The surface this binder covers is mostly loop, with a little strand and helix beside it, on a DUF7907 domain-containing protein from Talaromyces; the sequence shown may be only one domain of that protein. It offers greasy patches, an exposed aromatic ring, and a few charged and polar side chains. Structures and binding verdicts alike are computed, the verdicts coming from scores of the predicted interfaces, and nothing here is measured.

Target sequence: MRFTLASAASVLAFAASASAATQKSYLQASPDEYLSASIAIDGFTHYALLTDAKSATPAIVTATGGEVQVDLSALSGQGVTGLLTLEDKEGFSGLKHAIFGNPAVVTATSGFDLAGPADDETLTLQRTTFHGWYACSAGVGVKQLYWSDWANYNGSAPTTCEKVTLTRVWL
Starting binder, the first reference: SKAIEELKEFLESRVTTEEGKESVKKIIELTNELEARFKVKLELFVESLKGMFKFYVEKGVTPDEAAEIFVIQNKALKKRLESRQ

Predicted structure:
């Protein structure tokens, strides 16, 4: 058996990273608002919503590549996952859609990271065009999550939209 | 392809009406088109449809109704992917 101390340390770091990469959490915007998936709009695409905790969608932020995978089994059947994907087309009032797309159809947005202290980790994206998450009222007490490619959008946001952060909450 | 034949056998063995059999033909045509035009990952797509089928049937949808739903879904996906090009 041949391995160095560095090899042993790499195995321990890998095991810790793999455990974190497979553990599901919620992403929360406020006490009553959790990232969730809509019903599918075409069988393979779900809009990102903010709903109460009962309807929240479990998510994993992967260690490699920084992708967000969500568990769609409650909506689409056992073993079904979605990939958080930021669309480039305008969705509402200058904001762009965030979707959970079927892996057969979309490529995940990469470069997501969880930043901050362990009890206040927020979802960020290292992408020059990413300028924050926005929650916009969609009627009936449901909000839809969008992203902005405008640094100044908050100053122009309609009253039905607000800038939000998404914080990891462990299951 | 192997994935297409798998999907076809899965659906054909479960639908019972002529409408259901016609739906299966349309699903296969649309799936081939989605792969050819939009590079949909065929093996993952087939596994997703099989999972959705089982989920719909668990909820009381008949196999023939599930096949009809898949025609509608694949057409809607095609339209969405066309609008992005």
């Amino acid at each position: 058996m041949r391995f160095t101390l560095a090899s042993a340390a790499s195995v321990l770091a890998f095991a810790a990273s793999a455990s974190a990469a497979t553990q599901k959490s919620y992403l929360q915007a406020s006490p009553d608002e959790y990232l969730s998936a809509s019903i599918a709009i075409d069988g393979f695409t779900h809009y990102a919503l903010l709903t109460d905790a009962k309807s929240a969608t479990p998510a994993i932020v992967t260690a490699t590549g920084g992708e967000v995978q969500v568990d769609l089994s409650a909506l689409s059947g056992q073993g079904v996952t979605g990939l958080l994907t930021l669309e480039d087309k305008e969705g509402f009032s200058g904001l762009k859609h965030a979707i959970f797309g079927n892996p057969a159809v979309v490529t995940a947005t990469s470069g997501f990271d969880l930043a901050g202290p362990a009890d206040d980790e927020t979802l960020t994206l290292q992408r020059t065009t990413f300028h924050g998450w926005y929650a916009c009222s969609a009627g009936v007490g449901v909000k839809q999550l969008y992203w902005s490619d405008w640094a100044n959008y908050n100053g122009s946001a309609p009253t039905t939209c607000e800038k939000v952060t998404l914080t990891r909450v462990w299951l | 392809s192997k994935a297409i034949e798998e999907l076809k056998e899965f659906l054909e063995s479960r639908v019972t009406t002529e409408e259901g059999k016609e739906s299966v033909k349309k699903i296969i045509e649309l799936t081939n088109e989605l792969e050819a035009r939009f590079k949909v990952k065929l093996e993952l797509f087939v596994e997703s449809l099989k999972g959705m089928f089982k989920f719909y049937v668990e909820k009381g949808v008949t196999p023939d109704e599930a096949a009809e739903i898949f025609v509608i879904q694949n057409k809607a996906l095609k339209k969405r992917l066309e609008s992005r090009q």

What does the starting binder do there? It is a helical minibinder of 85 residues, and its helices 3 and 4, with the loop before helix 3, are modelled against the target. The loop and the start of helix 3 cover the target's Pro103 and Ala104. Further along, helix 3 lies over the target's Phe44 and reaches Leu75, Ser76 and Gly77. Helix 4 runs past the target's Asp42, Thr45, Glu87 and Val105. Each trial below mutates the reference, which changes only when a variant is predicted to bind better.

Trial 1. Can you tell me whether Phe45→Asp, on helix 3 of the binder, improves or worsens binding to the target?

Result: It worsens it, by a large margin in the prediction. In the reference, Phe45 packs against the target's Phe44 and Ala104. With Asp45 the model gives no trustworthy placement of the binder, so there are no new contacts to read. The likely reason is that a small charged side chain replaces a large aromatic one on a greasy patch. The reference keeps Phe45.

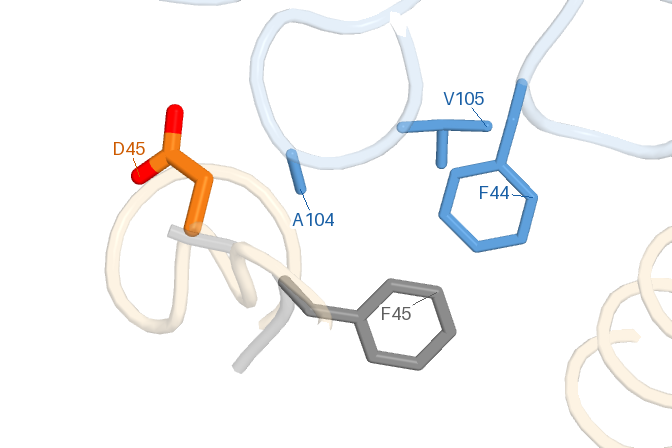
Phe45→Asp, with the old side chain in gray, the new one in orange and the target's Phe44, Ala104 and Val105 in blue, the variant laid onto the earlier design's pose. Throughout, dashed lines are the polar contacts of just the one model drawn; some don't hold up in repeat predictions, and the text doesn't count them.

Trial 2. Does Gln73→Lys, on helix 4, impair binding of this binder to the target?

Result: Yes, binding is predicted to be impaired, plainly though not drastically. Gln73 packs on the target's Asp42 and Gly43; Lys73 keeps only Gly43. Elsewhere the binder's Met52 gains packing on the target's Ser76, and its Arg80 gains a salt bridge with Asp42. A positive charge near Asp42 might be expected to help, so the contacts don't explain this result well. Gln73 stays.

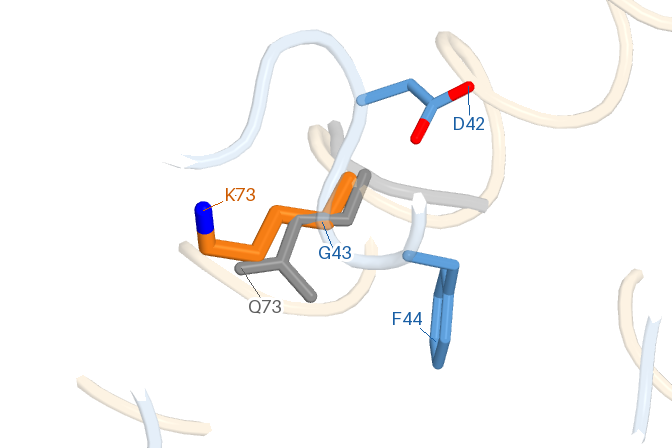
Gln73→Lys beside the target's Asp42, Gly43 and Phe44.

Trial 3. Would Lys41→Asn in the loop, made together with Phe70→Leu and Asn74→Phe on helix 4, help or hurt the interaction with the target?

Result: Hurt, and badly, according to the model. Asn41 keeps the backbone-to-backbone hydrogen bond with the target's Ala104 but loses Lys41's packing on it, perhaps because its side chain is shorter. Position 70 touches nothing on the target before or after, and Phe74 loses even the faint contact Asn74 has with the target's Phe44. The binder's Val40 and Leu81 also let go of Ala104 and Val105, while Met52 gains Gly43 and Arg84 a hydrogen bond to the backbone of Val105. With the mutations made together, no single one can be blamed. All are dropped.

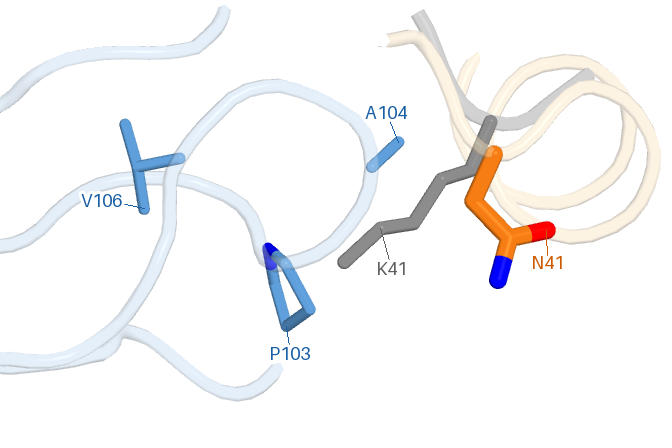
Lys41→Asn beside the target's Pro103, Ala104 and Val106.

Trial 4. Would Ser83→Thr, on helix 4, be considered an affinity-maturing change?

Result: No, predicted affinity stays flat. Ser83 makes only glancing contact with the target's Lys89, and Thr83 does the same. The two side chains are both small and carry a hydroxyl, which probably accounts for the even result. The reference keeps Ser83.

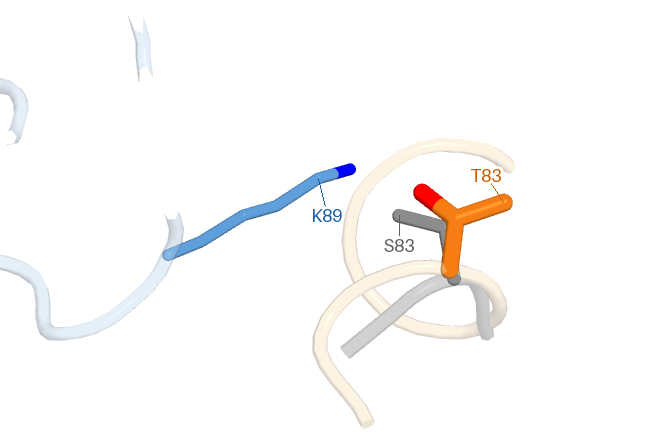
Ser83→Thr beside the target's Lys89.

Trial 5. Can you tell me whether Val40→Thr in the loop, Ser48→Glu on helix 3 and Ser83→Glu on helix 4, made together, improve or worsen binding to the target?

Result: They worsen it, with a large predicted loss. In the reference, Val40 packs on the target's Ala104, Ser48 hydrogen-bonds to its Asn102, and Ser83 brushes its Lys89. The variant has no dependable modelled pose, so the fate of each contact is unknown. A negative charge near Lys89 looks reasonable on paper, yet it doesn't rescue the trio. Which mutation does the harm can't be told, and none is kept.

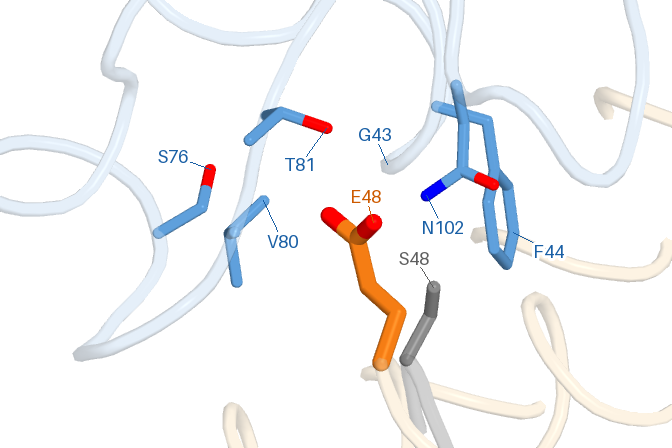
Ser48→Glu near the target's Gly43, Phe44, Ser76, Val80, Thr81 and Asn102, the variant laid onto the earlier design's pose.

Trial 6. Does Lys41→Arg, in the loop before helix 3, impair binding of this binder to the target?

Result: No, it is predicted to improve binding. Arg41 keeps what Lys41 has, the backbone-to-backbone hydrogen bond with the target's Ala104 and packing on the same residue. The binder's neighbouring Val40 loses its own packing on Ala104. The listed contacts therefore don't show where the gain comes from, though the positive charge is clearly preserved. Arg41 is carried forward, and this variant becomes the reference.

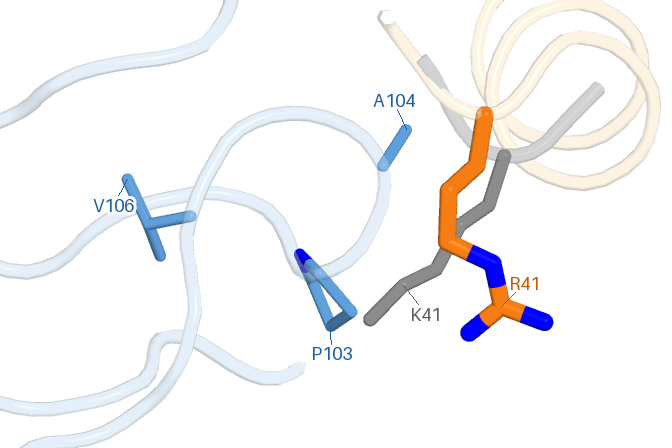
Lys41→Arg beside the target's Pro103, Ala104 and Val106.

Trial 7. Would Arg41→Lys in the loop, together with Leu44→Gly and Leu49→Met on helix 3, help or hurt the interaction with the target?

Result: Hurt, with a large predicted drop. In the reference, Leu44 packs on the target's Pro103 and Ala104, Leu49 on its Phe44, and Arg41 holds Ala104. No reliable pose comes back for the variant. Glycine has no side chain to fill the space over Pro103 and Ala104, which may contribute, but the trial doesn't separate the three mutations. The reference keeps Arg41, Leu44 and Leu49.

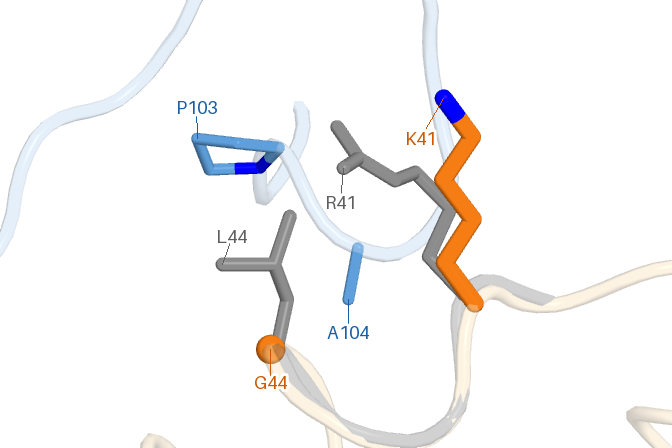
Leu44→Gly and Arg41→Lys near the target's Pro103 and Ala104, the variant laid onto the earlier design's pose.

Trial 8. Would Leu34→Ile, on helix 2, be considered an affinity-maturing change?

Result: No, affinity is expected to stay about where it is. Neither Leu34 nor Ile34 makes steady contact with the target, and the swap trades one greasy side chain for another of the same size, so a flat result is unsurprising. The binder's Leu81 does lose its packing on the target's Val105 in this model, without a matching penalty. Leu34 stays.

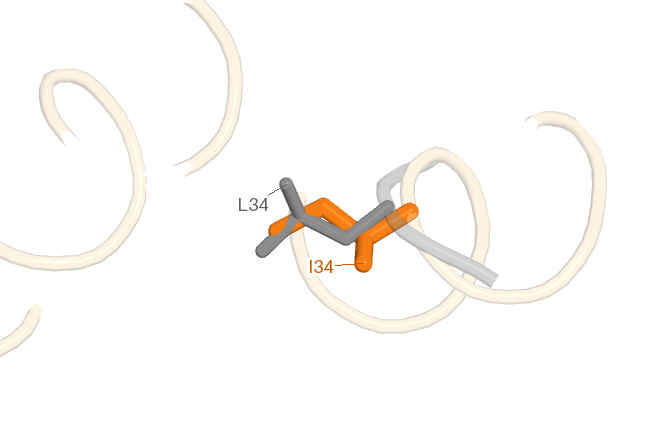
Leu34→Ile, with no target residue close enough to be drawn.

Trial 9. Can you tell me whether Gln73→Arg, on helix 4, improves or worsens binding to the target?

Result: It worsens it, and the predicted loss is large. Arg73 still packs on the target's Asp42 and Gly43, just as Gln73 does, so the contacts give no reason for the fall. Lysine at this position also does worse than glutamine. A long, positively charged side chain seems unwelcome here, even with Asp42 close by. Gln73 remains.

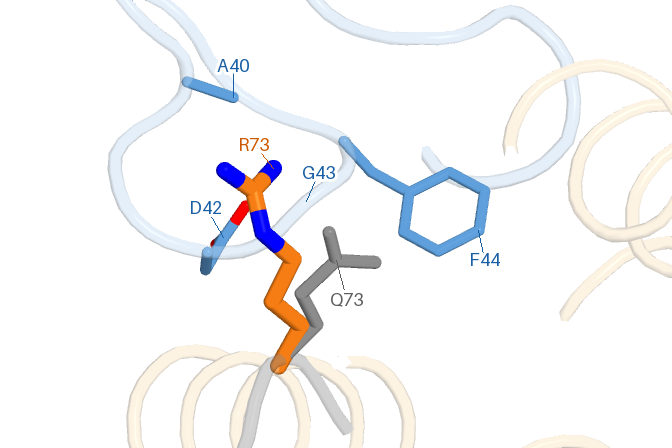
Gln73→Arg near the target's Ala40, Asp42, Gly43 and Phe44.

Trial 10. Does Leu81→Ala, on helix 4, impair binding of this binder to the target?

Result: Yes, binding is predicted to be strongly impaired. Leu81 packs on the target's Val105, and Ala81 only grazes it. The smaller side chain probably leaves greasy surface less well covered. That can't be the whole story, since Leu34→Ile loses the same contact at no clear cost. Leu81 is retained.

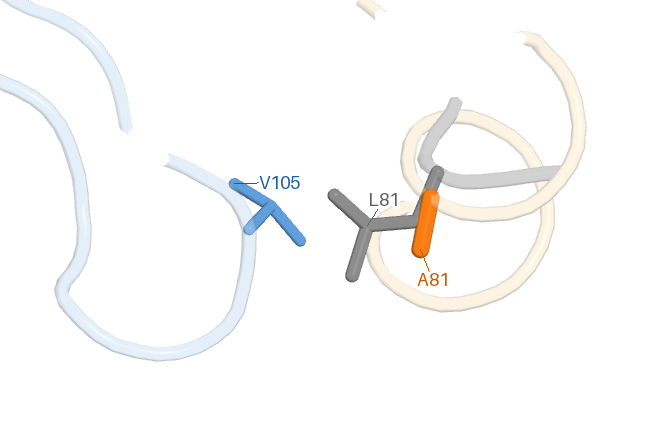
Leu81→Ala beside the target's Val105, the old binder laid onto the new pose.

Trial 11. Would Phe55→Tyr on helix 3, with Leu77→Val and Arg84→Tyr on helix 4, help or hurt the interaction with the target?

Result: Hurt, by a wide margin in the prediction. Tyr55 keeps Phe55's packing on the target's Ser76 and Gly77 but loses Leu75. Val77 holds Asp42 and Phe44 but loses Val105, as a smaller side chain might. Tyr84 replaces Arg84's salt bridge with the target's Glu87 by a hydrogen bond and packing. Elsewhere Val40 gains Val105 while Leu81 loses it. The three mutations can't be weighed separately, and all are set aside.

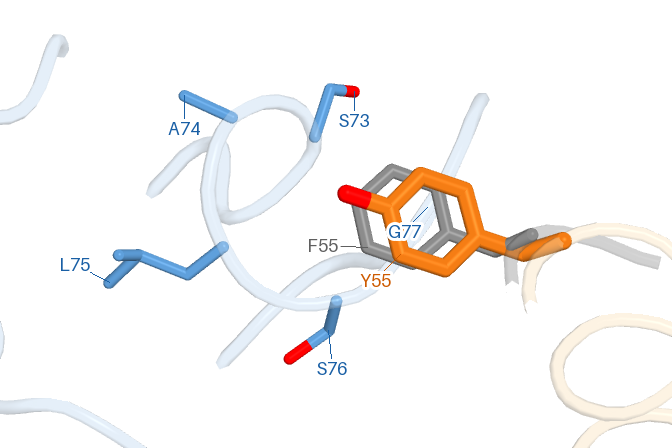
Phe55→Tyr near the target's Ser73, Ala74, Leu75, Ser76 and Gly77.

Trial 12. Would Arg41→Leu, in the loop, be considered an affinity-maturing change?

Result: No, it is predicted to erode affinity severely. Arg41 packs on the target's Ala104 and shares a backbone-to-backbone hydrogen bond with it; for Leu41 the model finds no convincing pose. Leucine is greasy enough to suit an alanine, so the likely cost is the lost positive charge and hydrogen-bonding ability. Arg41 stays.

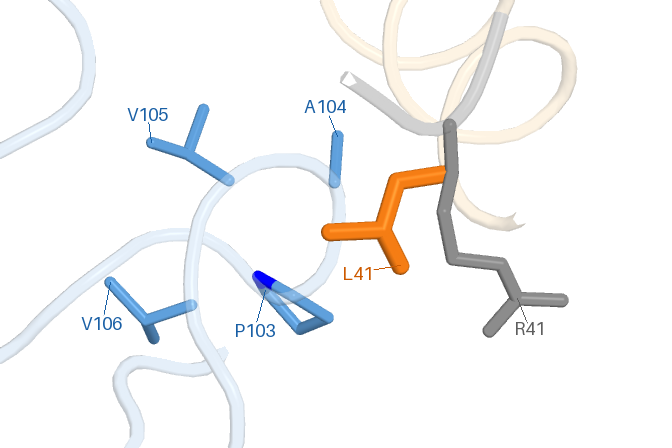
Arg41→Leu near the target's Pro103, Ala104, Val105 and Val106, the variant laid onto the earlier design's pose.

Trial 13. Can you tell me whether Phe55→Ser on helix 3, with Arg80→Lys and Ser83→Asn on helix 4, improves or worsens binding to the target?

Result: It improves it, in the prediction. Ser55 gives up Phe55's packing on the target's Leu75 and Ser76 and just grazes Gly77. Lys80 keeps the salt bridge with Glu87 and the packing on Thr45, but drops Arg80's salt bridge with Asp42 and hydrogen bond to Thr45. Ser83's hydrogen bond to Lys89 gives way to one made by Asn83's backbone. Meanwhile Arg41's side chain gains hydrogen bonds to the backbone of Pro103 and to Thr107, and Val40 gains packing on Val105, though Gln73 loses Gly43 and Leu81 loses Val105. The new bonds at Arg41 may outweigh the losses, but credit can't be divided among the mutations. All three join Arg41 in the new reference.

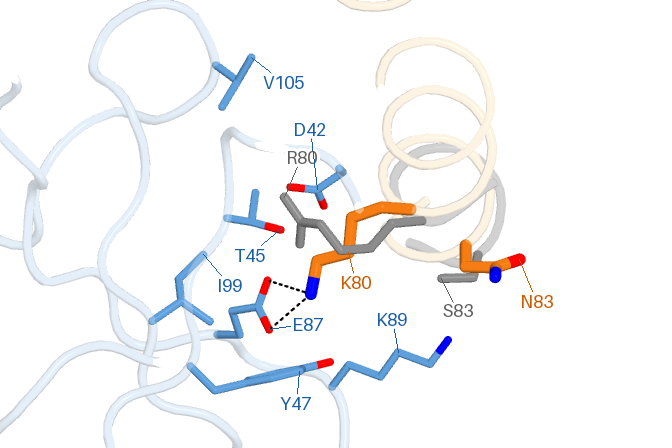
Arg80→Lys and Ser83→Asn near the target's Asp42, Thr45, Tyr47, Glu87, Lys89, Ile99 and Val105.

Trial 14. Does Leu44→Arg, on helix 3, impair binding of this binder to the target?

Result: Yes, the model expects binding to be badly impaired. Leu44 packs on the target's Pro103 and Ala104, and Arg44 yields no pose worth trusting. A long charged side chain is probably a poor substitute for a compact greasy one on this patch. Leu44 is kept.

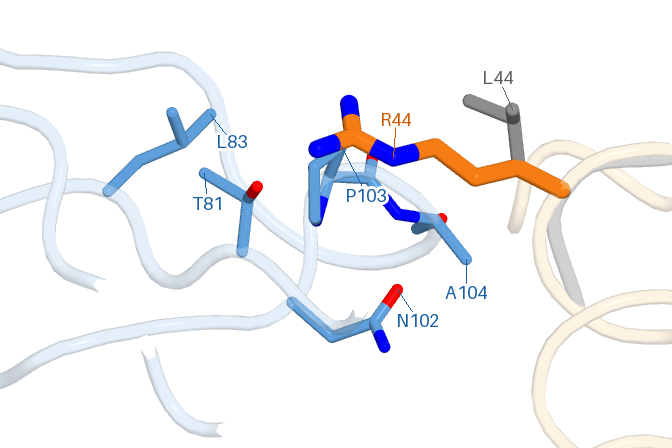
Leu44→Arg near the target's Thr81, Leu83, Asn102, Pro103 and Ala104, the variant laid onto the earlier design's pose.

Trial 15. Would Leu77→Tyr, on helix 4, help or hurt the interaction with the target?

Result: Hurt, with a large predicted loss. Leu77 packs on the target's Asp42, Phe44 and Val105 together. Once tyrosine is there, the binder can't be placed with confidence. The bulkier ring, with its polar hydroxyl, may simply not fit where leucine does. Leu77 stays in the reference.

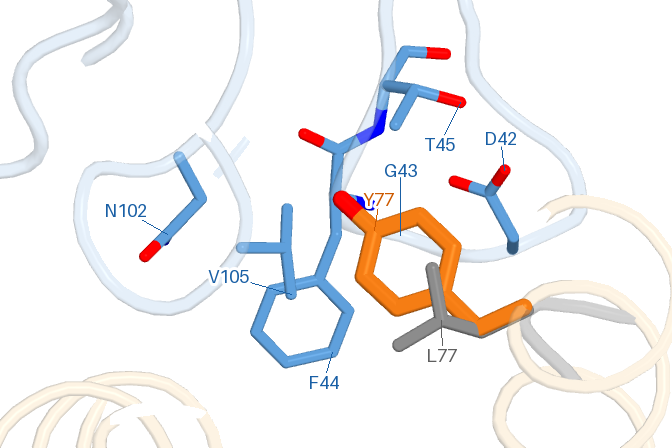
Leu77→Tyr near the target's Asp42, Gly43, Phe44, Thr45, Asn102 and Val105, the variant laid onto the earlier design's pose.

Trial 16. Would Arg41→Lys in the loop, with Ser48→Asn and Met52→Gln on helix 3, be considered an affinity-maturing change?

Result: No, affinity is predicted to erode heavily. In the reference, Arg41 hydrogen-bonds to the backbone of the target's Pro103 and Val106 and to Thr107, besides holding Ala104. Ser48 packs on Phe44 and hydrogen-bonds to Asn102, and Met52 packs on Gly43 and Phe44. The variant's pose is too uncertain to show what survives. Polar glutamine in place of greasy methionine may weaken the cover over Phe44, but the trial doesn't isolate it. None of the three is adopted.

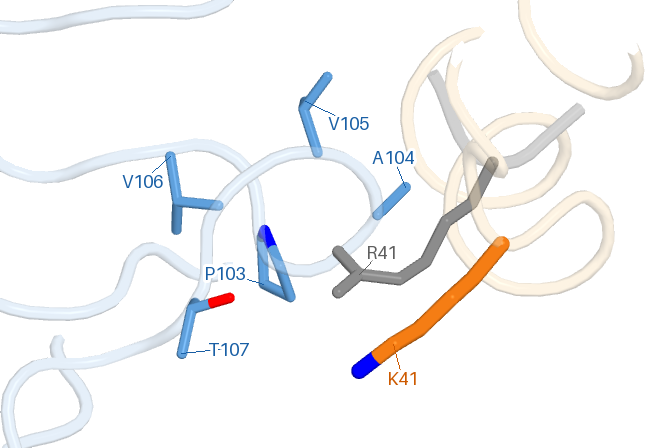
Arg41→Lys near the target's Pro103, Ala104, Val105, Val106 and Thr107.

Trial 17. Can you tell me whether Leu44→Val on helix 3, with Ala76→Ser and Asn83→Gln on helix 4, improves or worsens binding to the target?

Result: It worsens it, and the computed loss is large. Leu44 packs on the target's Pro103 and Ala104, Ala76 on its Ile41 and Asp42, and Asn83's backbone hydrogen-bonds to its Lys89. The model offers no firm pose for the variant. Valine is smaller than leucine and may cover less of the patch, but any of the three could be responsible. The reference is unchanged.

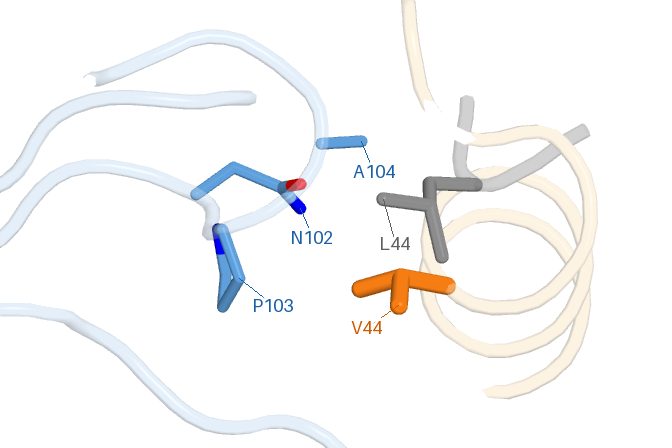
Leu44→Val near the target's Asn102, Pro103 and Ala104.

Which design is the overall best? It is the variant from trial 13, which carries Lys41→Arg, Phe55→Ser, Arg80→Lys and Ser83→Asn. It is predicted to bind far better than the starting binder, with a confidently modelled interface.

Best design: SKAIEELKEFLESRVTTEEGKESVKKIIELTNELEARFKVRLELFVESLKGMFKSYVEKGVTPDEAAEIFVIQNKALKKKLENRQ

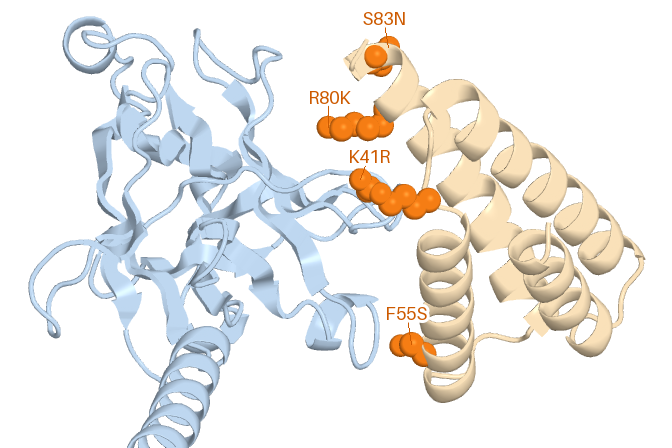
The whole final complex, target in pale blue and binder in pale orange, with the side chains that differ from the start shown as orange spheres.

What, then, does this target want from a binder? Over its Phe44, Pro103 and Ala104, the predictions favor greasy side chains on helix 3. Phe45 and Leu44 have the clearest support, since a charge at either is costly on its own. Leu49 and Met52 look worth keeping too, though their replacements are tried only in company.

In the loop, the predictions favor arginine at position 41, near the target's Ala104 to Thr107. It beats lysine in a direct swap, and leucine fails there alone.

On helix 4, leucine suits position 77, where tyrosine alone does badly. Leucine is also favored over alanine at 81, although its contact with Val105 comes and goes without tracking the outcome. Position 73 prefers neutral glutamine to lysine or arginine, for reasons the contacts don't reveal. Lys80 keeps a salt bridge with the target's Glu87.

At the edges there is more freedom. Position 83 tolerates threonine, and asparagine appears in the best design. Phe55 can give way to serine, at least alongside the mutations made with it. What the predictions advise against most clearly is putting charge on the greasy patch, trimming Leu81, or taking the positive charge from position 41.